# A nanobody at the helix and strand edge of a helix-turn-helix protein

## The site and the starting complex

The site on this target asks for two kinds of chemistry at once. One part is a strand, Leu56 to Ile60, whose backbone can pair with a strand from a partner. Beside it lies a helix that mixes greasy residues (Val2, Phe3, Val6) with charged ones (Glu5, Lys9). A binder must bury the first kind without stranding the second, because a charge shut away without a partner is costly.

The target is a helix-turn-helix domain protein from Bacillales, and the binder is a nanobody. Every structure and every verdict here is computed, a judgement of predicted interface quality that no experiment has tested. Residues are numbered sequentially along each chain, not by an antibody scheme.

Target sequence: MVFSEVIKKALETNGITPSELARKTGYSAQYIGDVLKGHRRWNETTLTKACDVLGLEIVIVQKPNADKVS

Starting nanobody: QVQLQESGGGLVQAGGSLRLSCVASGRSISDDETVWFRQAPGKERKFVAAIHEHILIYAESVKGRFTISRDNAKNTVHLQMNSLKPEDTAVYYCHSYDIYTGAHYWGKGTQVTVSS

Modelled complex:
Amino acid sequence: MVFSEVIKKALETNGITPSELARKTGYSAQYIGDVLKGHRRWNETTLTKACDVLGLEIVIVQKPNADKVS
Amino acid sequence: QVQLQESGGGLVQAGGSLRLSCVASGRSISDDETVWFRQAPGKERKFVAAIHEHILIYAESVKGRFTISRDNAKNTVHLQMNSLKPEDTAVYYCHSYDIYTGAHYWGKGTQVTVSS
Repeated sequence: MVFSEVIKKALETNGITPSELARKTGYSAQYIGDVLKGHRRWNETTLTKACDVLGLEIVIVQKPNADKVS
Repeated sequence: QVQLQESGGGLVQAGGSLRLSCVASGRSISDDETVWFRQAPGKERKFVAAIHEHILIYAESVKGRFTISRDNAKNTVHLQMNSLKPEDTAVYYCHSYDIYTGAHYWGKGTQVTVSS
């Protein structure tokens, strides 16, 4: 579950439900629910929109995934 | 046994800088979702910054002032804190989440105190 714990904590802190996050990001409630449960991966676009709604800054650094090397 | 140990806290004047380190032992945290939280007295624990792979996430209140980074060779995650303010005063906790097993690991925390 990549980033789901961070986003869940931000939802609690902001008092925002997963359904409200879906509405504000333009994604379905089903899709948002699936990524929060770890049934789907976050992608950069979805994660960026969620962070915008939650007042979080997202920064993308070094595009290659270090897992492939180590 | 897996352990996380925070260091680098202390007393600093407003406008100053501190660098926190979270060193892991017992397993590699290079693939983990690693998060800094902070908790001020009488307040709920709050998100500060997170790192996983090439993605960094910051709370708006620390944007532009704090930088999270990872040193995989030293199995360490850092939090560089610049332009510190009295409202940054808190105990800072390192949390690491193993995405493969679902295990959670916490450090004991390090105190950061920013005087005006």

In the starting model, CDR2 of the binder runs along the target's strand. His54, Leu56 and Tyr58 pair backbone to backbone with the target's Val61, Val59 and Glu57, while Ile55 and Ile57 point at Phe3 and Leu47. Glu33 in CDR1 and Tyr97 in CDR3 meet the start of the target's helix. This design is the first baseline.

## The CDR2 strand and its flanks

Against the target, the D31G, L56F, I99N variant is predicted to perform worse than the baseline. In the baseline, Leu56 pairs with the target's Val59 and packs on Val59 and Val61. Asp31 in CDR1 has no lasting contact, and Ile99 in CDR3 only grazes Met1. The variant's model gives no reliable placement for the new residues. Phenylalanine's extra bulk beside the two valines may be part of the cause, but the three substitutions are not separated.

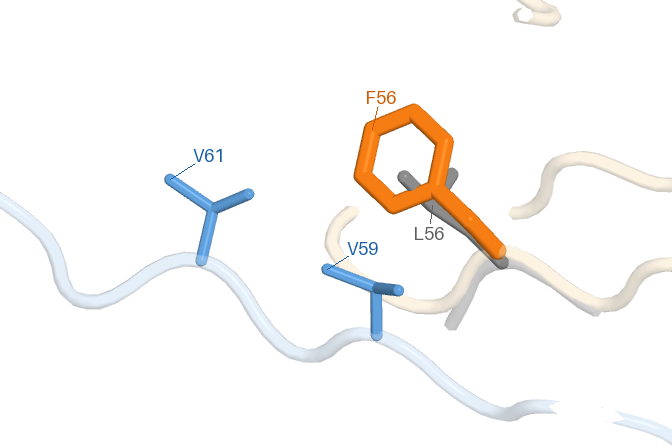
L56F in CDR2, with the old side chain in gray, the new one in orange and the target's Val59 and Val61 in blue. In every panel, a dashed line is a polar contact in that particular model; some don't hold up in repeat predictions, and the text doesn't count them.

In the E53D variant, modelled recognition of the target is intact, about level with the baseline. Residue 53 in CDR2 has no steady target contact before or after. Elsewhere, the binder's Glu44 gains a salt bridge with Lys9, and Glu60 loses its backbone pairing with Gly55. Aspartate keeps the negative charge and is only slightly shorter, which probably explains the small effect. The substitution is not carried forward.

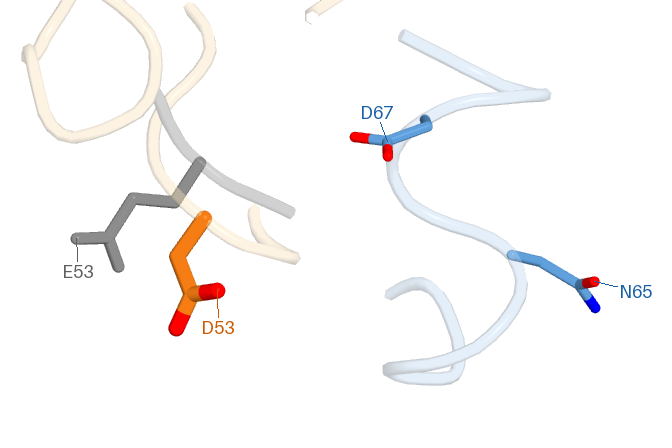
E53D in CDR2, shown with the target's Asn65 and Asp67.

As far as binding the target goes, the combination L56I, I57Y, I99T is predicted to be detrimental. Ile57 in the baseline packs on the target's Phe3, Leu47, Cys51 and Leu56, next to Leu56 of the binder on the paired strand. Ile99 again has only a marginal contact with Met1. None of the replacements can be placed with confidence. Tyrosine brings a polar hydroxyl toward a largely greasy pocket, a plausible cost, though the other two changes may contribute.

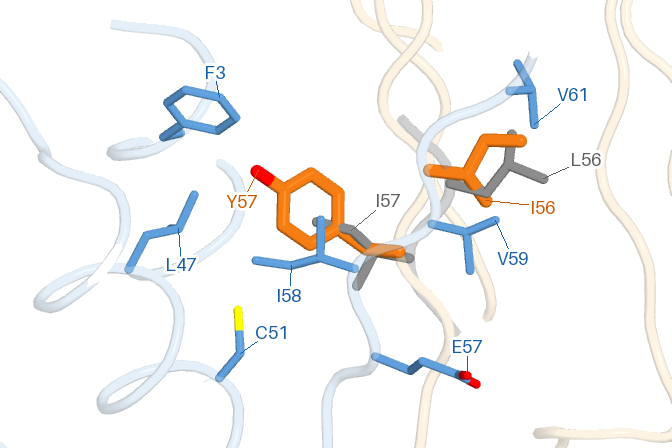
L56I and I57Y in CDR2, shown with the target's Phe3, Leu47, Cys51, Glu57, Ile58, Val59 and Val61.

D31E, Y58L and Y97D, applied together to this binder, are expected to yield a looser binder of the target than the baseline. Tyr58, at the end of CDR2, pairs with the backbone of Glu57 and packs on Glu57 and Val59. Tyr97 in CDR3 packs on Met1, and Asp31 stands clear of the target. The model loses a dependable pose. Leucine lacks the flat aromatic ring that covers Glu57 and Val59, which may matter here, but no single change can be blamed.

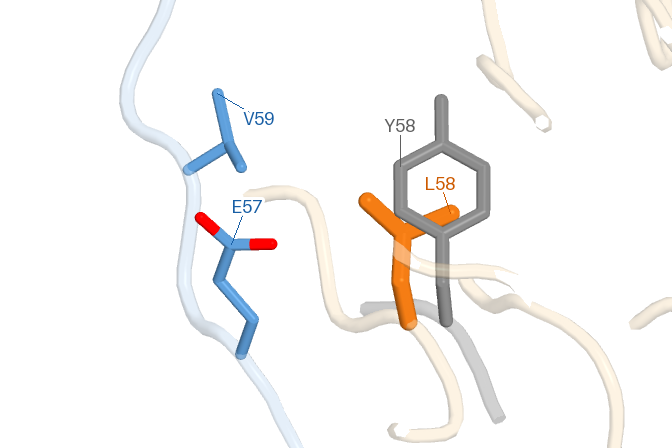
Y58L in CDR2, shown with the target's Glu57 and Val59.

Against the target, the I55L, Y58F, Y100N variant is predicted to perform worse than the baseline. Ile55 packs on the target's Phe3, Leu47, Ile58 and Ile60, and Tyr58 holds the contacts just described. Tyr100 in CDR3 has no steady contact. The new side chains have no trustworthy position in the model. Leucine is as greasy as isoleucine but differently shaped, so a poorer fit at 55 is possible; the combination leaves this open.

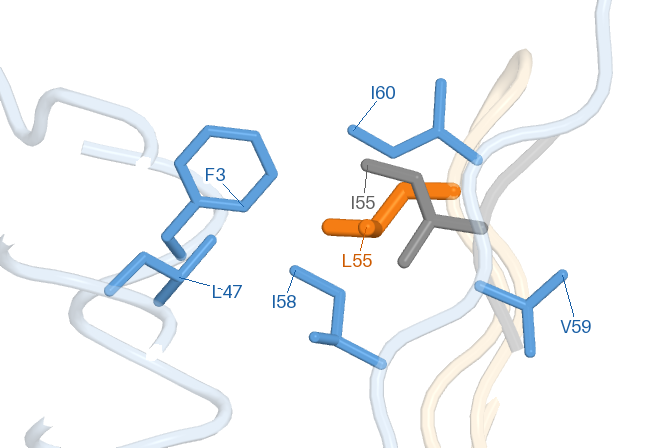
I55L in CDR2, shown with the target's Phe3, Leu47, Ile58, Val59 and Ile60.

In the H54N, I57F, Y58F variant, predicted recognition of the target is better than in the baseline. Asn54 keeps the backbone pairing with Val61 and adds a side-chain hydrogen bond to that residue's backbone. Phe57 packs on Phe3, Val6, Leu47 and Cys51, reaching Val6 where Ile57 touches Leu56. Phe58 retains every contact of Tyr58. Glu33 also moves its hydrogen bonds from the backbone of Val2 and Phe3 to that of Glu5 and Val6. A larger, wholly nonpolar ring at 57 suits the greasy pocket and may help, but the gain belongs to the set. All three substitutions are carried forward into a new baseline.

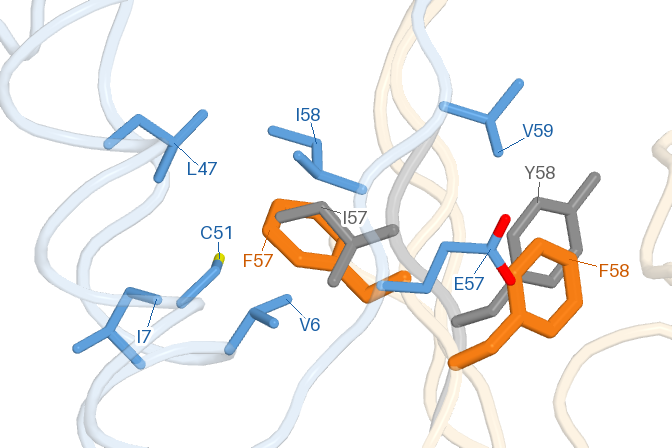
I57F and Y58F in CDR2, shown with the target's Val6, Ile7, Leu47, Cys51, Glu57, Ile58 and Val59.

As far as binding the target goes, the combination N54Y, I55L, Y97W is predicted to be strongly detrimental. The baseline has Asn54 bonded to Val61 through both backbone and side chain, Ile55 against Phe3 and Ile58, and Tyr97 against Glu5. In the variant none of these positions can be read reliably. Tyrosine is far bulkier than asparagine, which may disturb the strand edge at 54, though three changes are entangled.

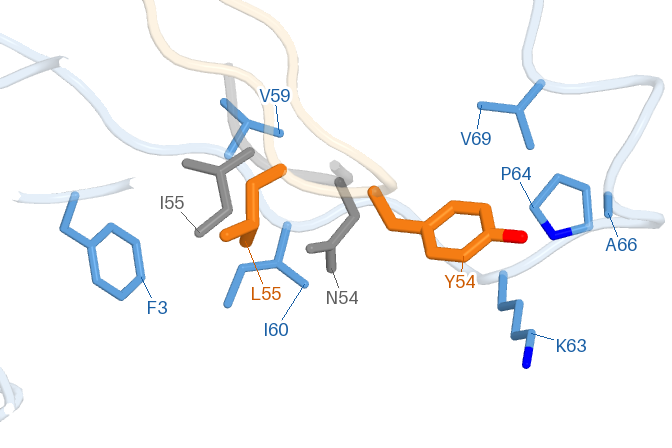
N54Y and I55L in CDR2, shown with the target's Phe3, Val59, Ile60, Lys63, Pro64, Ala66 and Val69.

## Position 52 beside the helix start

H52F, applied to this binder, is expected to yield a much looser binder of the target than the baseline. His52 in CDR2 packs on Phe3 and makes a side-chain hydrogen bond to the backbone of Val2. The model offers no secure pose for Phe52. Phenylalanine is nonpolar and cannot replace that hydrogen bond, a likely but unproven part of the loss.

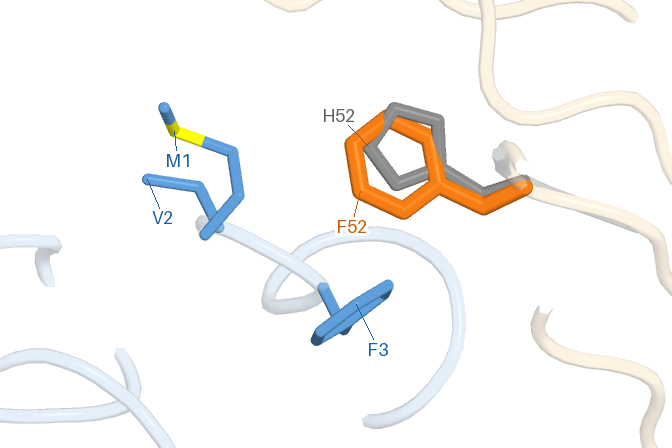
H52F in CDR2, with the variant laid onto the earlier design's pose and the target's Met1, Val2 and Phe3 shown.

Against the target, the H52L, L56Y, F57W variant is predicted to perform far worse than the baseline. It alters His52, with its contacts to Val2 and Phe3, together with Leu56 on the paired strand and Phe57 in the pocket of Phe3, Val6, Leu47 and Cys51. No stable arrangement emerges for the replacements. Tryptophan may simply be too large for the space Phe57 fills, but the other two changes could be equally responsible.

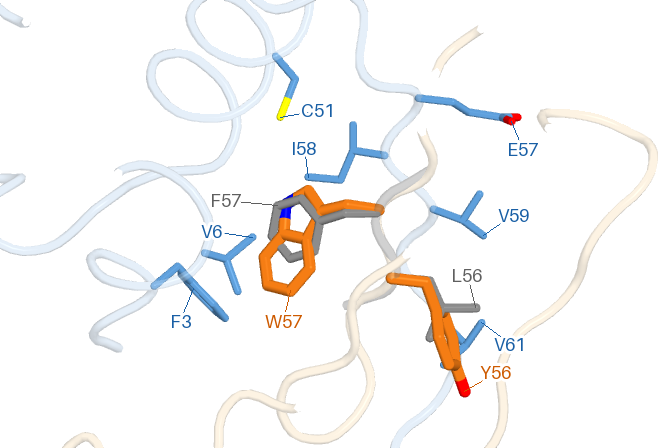
L56Y and F57W in CDR2, with the variant laid onto the earlier design's pose and the target's Phe3, Val6, Cys51, Glu57, Ile58, Val59 and Val61 shown.

In the I55V, L56W, F58R variant, modelled recognition of the target is far poorer than in the baseline. Three neighbors on the CDR2 strand change: Ile55 against Phe3 and Ile58, Leu56 against Val59 and Val61, and Phe58 against Glu57 and Val59. Their replacements cannot be positioned with any certainty. Valine is smaller than isoleucine and may fill less of the space at 55; the variant does not isolate that effect.

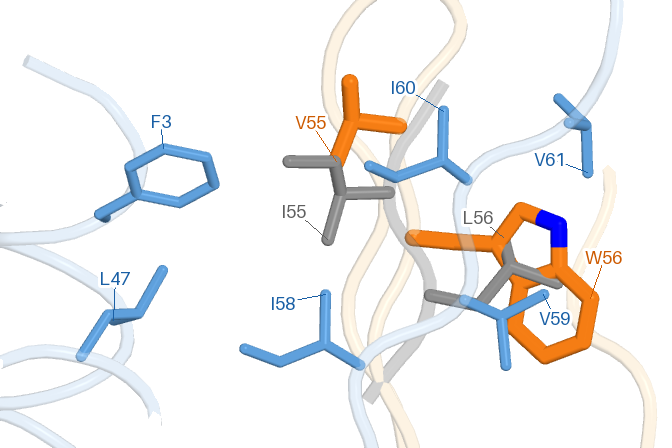
I55V and L56W in CDR2, shown with the target's Phe3, Leu47, Ile58, Val59, Ile60 and Val61.

As far as binding the target goes, H52M is predicted to be strongly detrimental. The baseline's His52 again offers a hydrogen bond to Val2's backbone and packing on Phe3, and Met52 has no dependable pose. Methionine is flexible and largely nonpolar, so the missing polar contact is again a reasonable suspect.

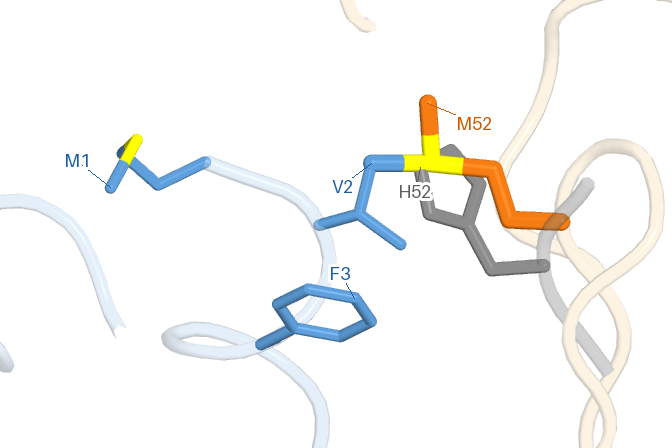
H52M in CDR2, shown with the target's Met1, Val2 and Phe3.

E53P, N54E and F57W, applied together to this binder, are expected to yield a much looser binder of the target than the baseline. Glu53 packs on Met1 in this baseline, Asn54 bonds to Val61, and Phe57 fills the greasy pocket. The variant's model leaves all three positions unresolved. Tryptophan's size at 57 may again be a problem, but proline at 53 and a new negative charge at 54 arrive with it.

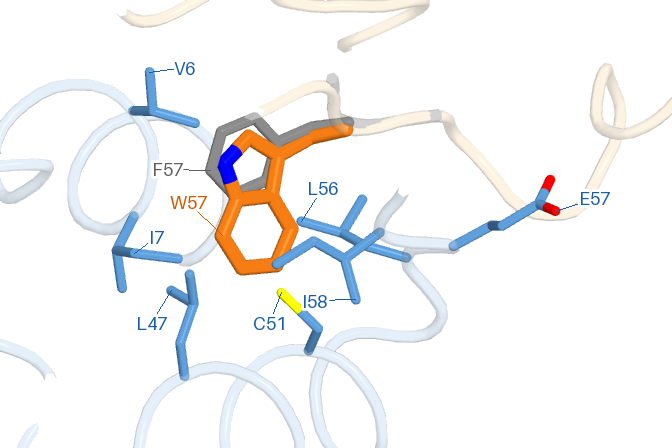
F57W in CDR2, with the variant laid onto the earlier design's pose and the target's Val6, Ile7, Leu47, Cys51, Leu56, Glu57 and Ile58 shown.

Against the target, the H52F, N54H, I99P variant is predicted to perform worse than the baseline. N54H restores the starting residue at 54, H52F removes the histidine that meets Val2 and Phe3, and Ile99 has no steady contact to lose. The new side chains are not placed reliably. The loss of polar contacts at 52 may contribute, but the shares of the three changes are unknown.

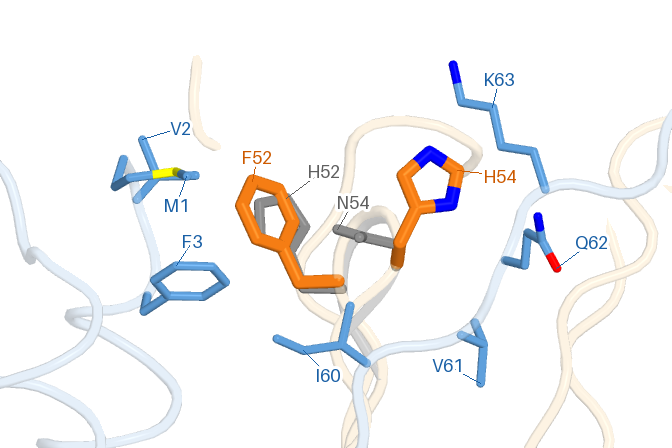
H52F and N54H in CDR2, shown with the target's Met1, Val2, Phe3, Ile60, Val61, Gln62 and Lys63.

## The charged patch around Lys9

In the H95Q variant, predicted recognition of the target is better than in the baseline. His95, in CDR3, only skims Lys9; Gln95 forms a hydrogen bond with it. Glu33 gains a salt bridge to the same lysine while losing its packing on Phe3 and its bond to Glu5's backbone. A neutral, polar amide is a natural partner for a positive charge, which may explain the gain. As the only change, H95Q earns the credit, and it is carried forward.

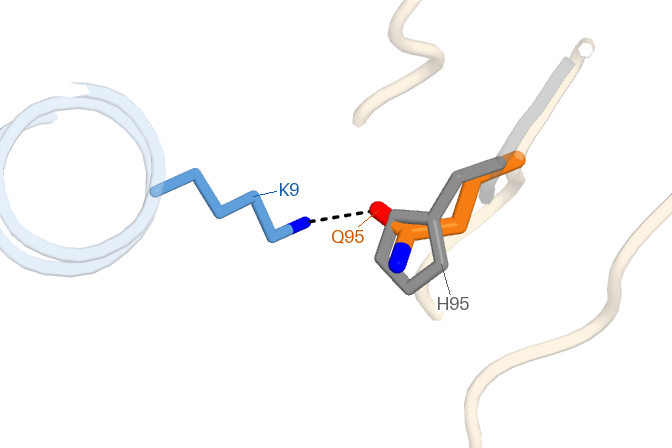
H95Q in CDR3, shown with the target's Lys9.

As far as binding the target goes, H52F is predicted to be strongly detrimental in this baseline too. Here His52 packs on Val2 and no longer shows the hydrogen bond, so losing that bond cannot account for the result. Phe52 has no credible pose, and the contacts do not explain the drop.

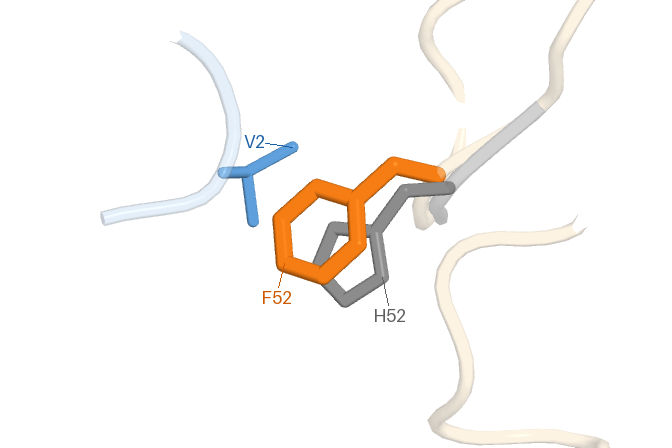
H52F in CDR2, with the variant laid onto the earlier design's pose and the target's Val2 shown.

E53R, L56R and F57L, applied together to this binder, are expected to yield a much looser binder of the target than the baseline. Glu53 has no steady contact, Leu56 pairs with Val59 and packs on Val61, and Phe57 packs on Phe3, Val6 and Ile58. The replacements find no convincing position. Arginine at 56 sets a charge against a greasy valine, a likely penalty, although the smaller Leu57 may also cost something.

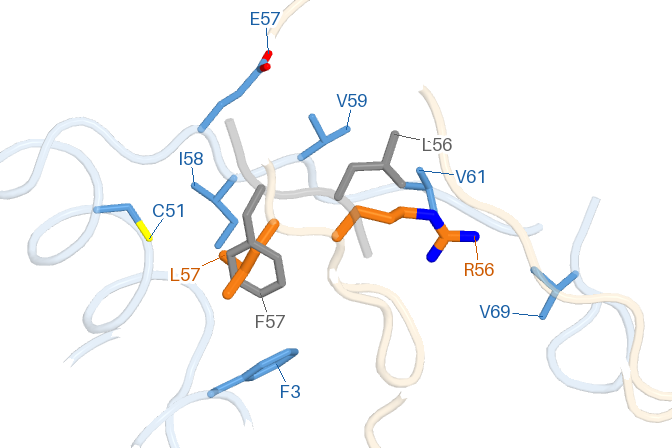
L56R and F57L in CDR2, shown with the target's Phe3, Cys51, Glu57, Ile58, Val59, Val61 and Val69.

## CDR1 and CDR3 across the helix

Against the target, the E33L, H52F, Y97Q variant is predicted to perform far better than the baseline. Leu33 gives up Glu33's salt bridge with Lys9 and packs on Val2 and Val6. Phe52 packs on Val2, as His52 does. Gln97 replaces Tyr97's packing on Glu5 with hydrogen bonds to Glu5 and Lys9. Val35 now packs on Lys9, and Ile99 on Val2 and Glu5. The gain plausibly comes from matching greasy side chains to valines and a polar one to charges, but the set is not dissected. H52F fails alone in both earlier baselines, so its value appears to depend on its companions. All three substitutions are carried forward.

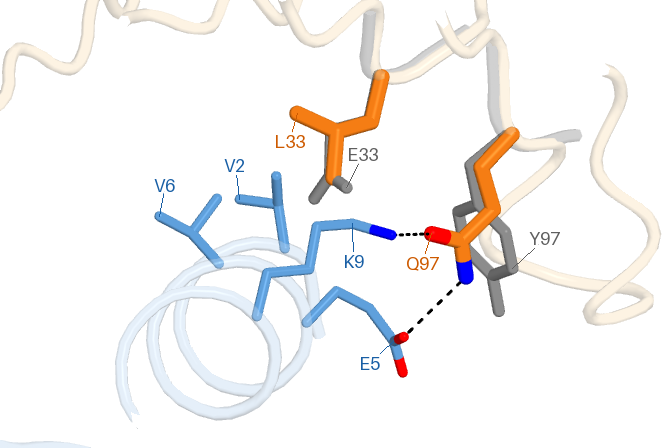
E33L in CDR1 and Y97Q in CDR3, shown with the target's Val2, Glu5, Val6 and Lys9.

In the F52Y, E53Q, I99Y variant, modelled recognition of the target is poorer than in the baseline. Tyr52 still packs on Val2, and Gln53 makes only a fleeting contact with Lys63. Tyr99 even adds packing on Met1 and side-chain hydrogen bonds to the backbone of Met1 and Val2. The contacts therefore do not explain the decline, and a longer contact list is no guarantee of a better prediction.

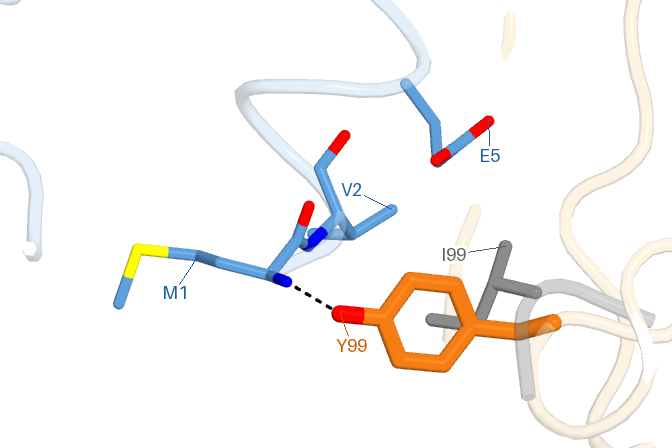
I99Y in CDR3, shown with the target's Met1, Val2 and Glu5.

## The best design and what the site asks for

The best design overall is the baseline that stands after E33L, H52F and Y97Q. It also carries H54N, I57F, Y58F and H95Q, and is predicted to bind far better than the starting nanobody.

Best design: QVQLQESGGGLVQAGGSLRLSCVASGRSISDDLTVWFRQAPGKERKFVAAIFENILFFAESVKGRFTISRDNAKNTVHLQMNSLKPEDTAVYYCQSQDIYTGAHYWGKGTQVTVSS

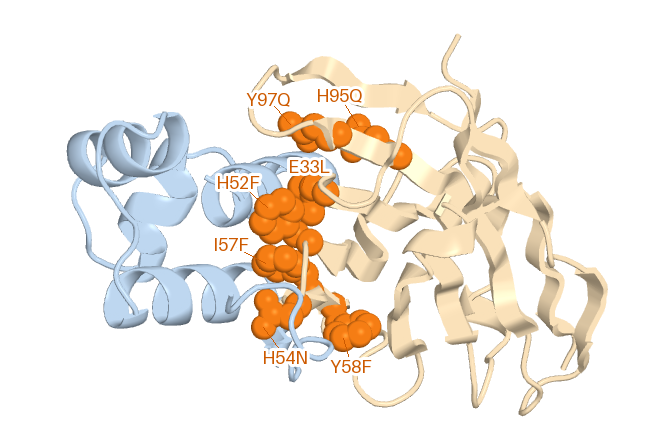
The whole complex, with the target in pale blue, the binder in pale orange and the side chains that differ from the start as orange spheres.

The predictions favor a CDR2 strand that pairs with the target's strand through residues 54, 56 and 58, with Glu60 extending the pairing to Gly55. Asparagine at 54 adds a side-chain bond to Val61. Leucine at 56 is the safest choice: phenylalanine, isoleucine, tyrosine, tryptophan and arginine all appear in losing variants, though never alone. At 58 phenylalanine serves in the best design, while leucine and arginine appear only in losing combinations.

Toward the greasy pocket, the predictions favor isoleucine at 55 and phenylalanine at 57. Leucine and valine at 55, and tyrosine, tryptophan and leucine at 57, occur only in losing sets, so avoiding them is prudent rather than proven.

Along the helix, small and medium greasy residues at 33 and 99 suit Val2 and Val6, while glutamines at 95 and 97 answer Glu5 and Lys9. Only the glutamine at 95 is supported by a substitution made alone. Position 52 needs the most care: phenylalanine is favored beside Leu33 and Gln97, yet strongly disfavored when introduced alone into either earlier baseline. The broad lesson is to match greasy with greasy and polar with charged, and to judge each side chain together with its neighbors.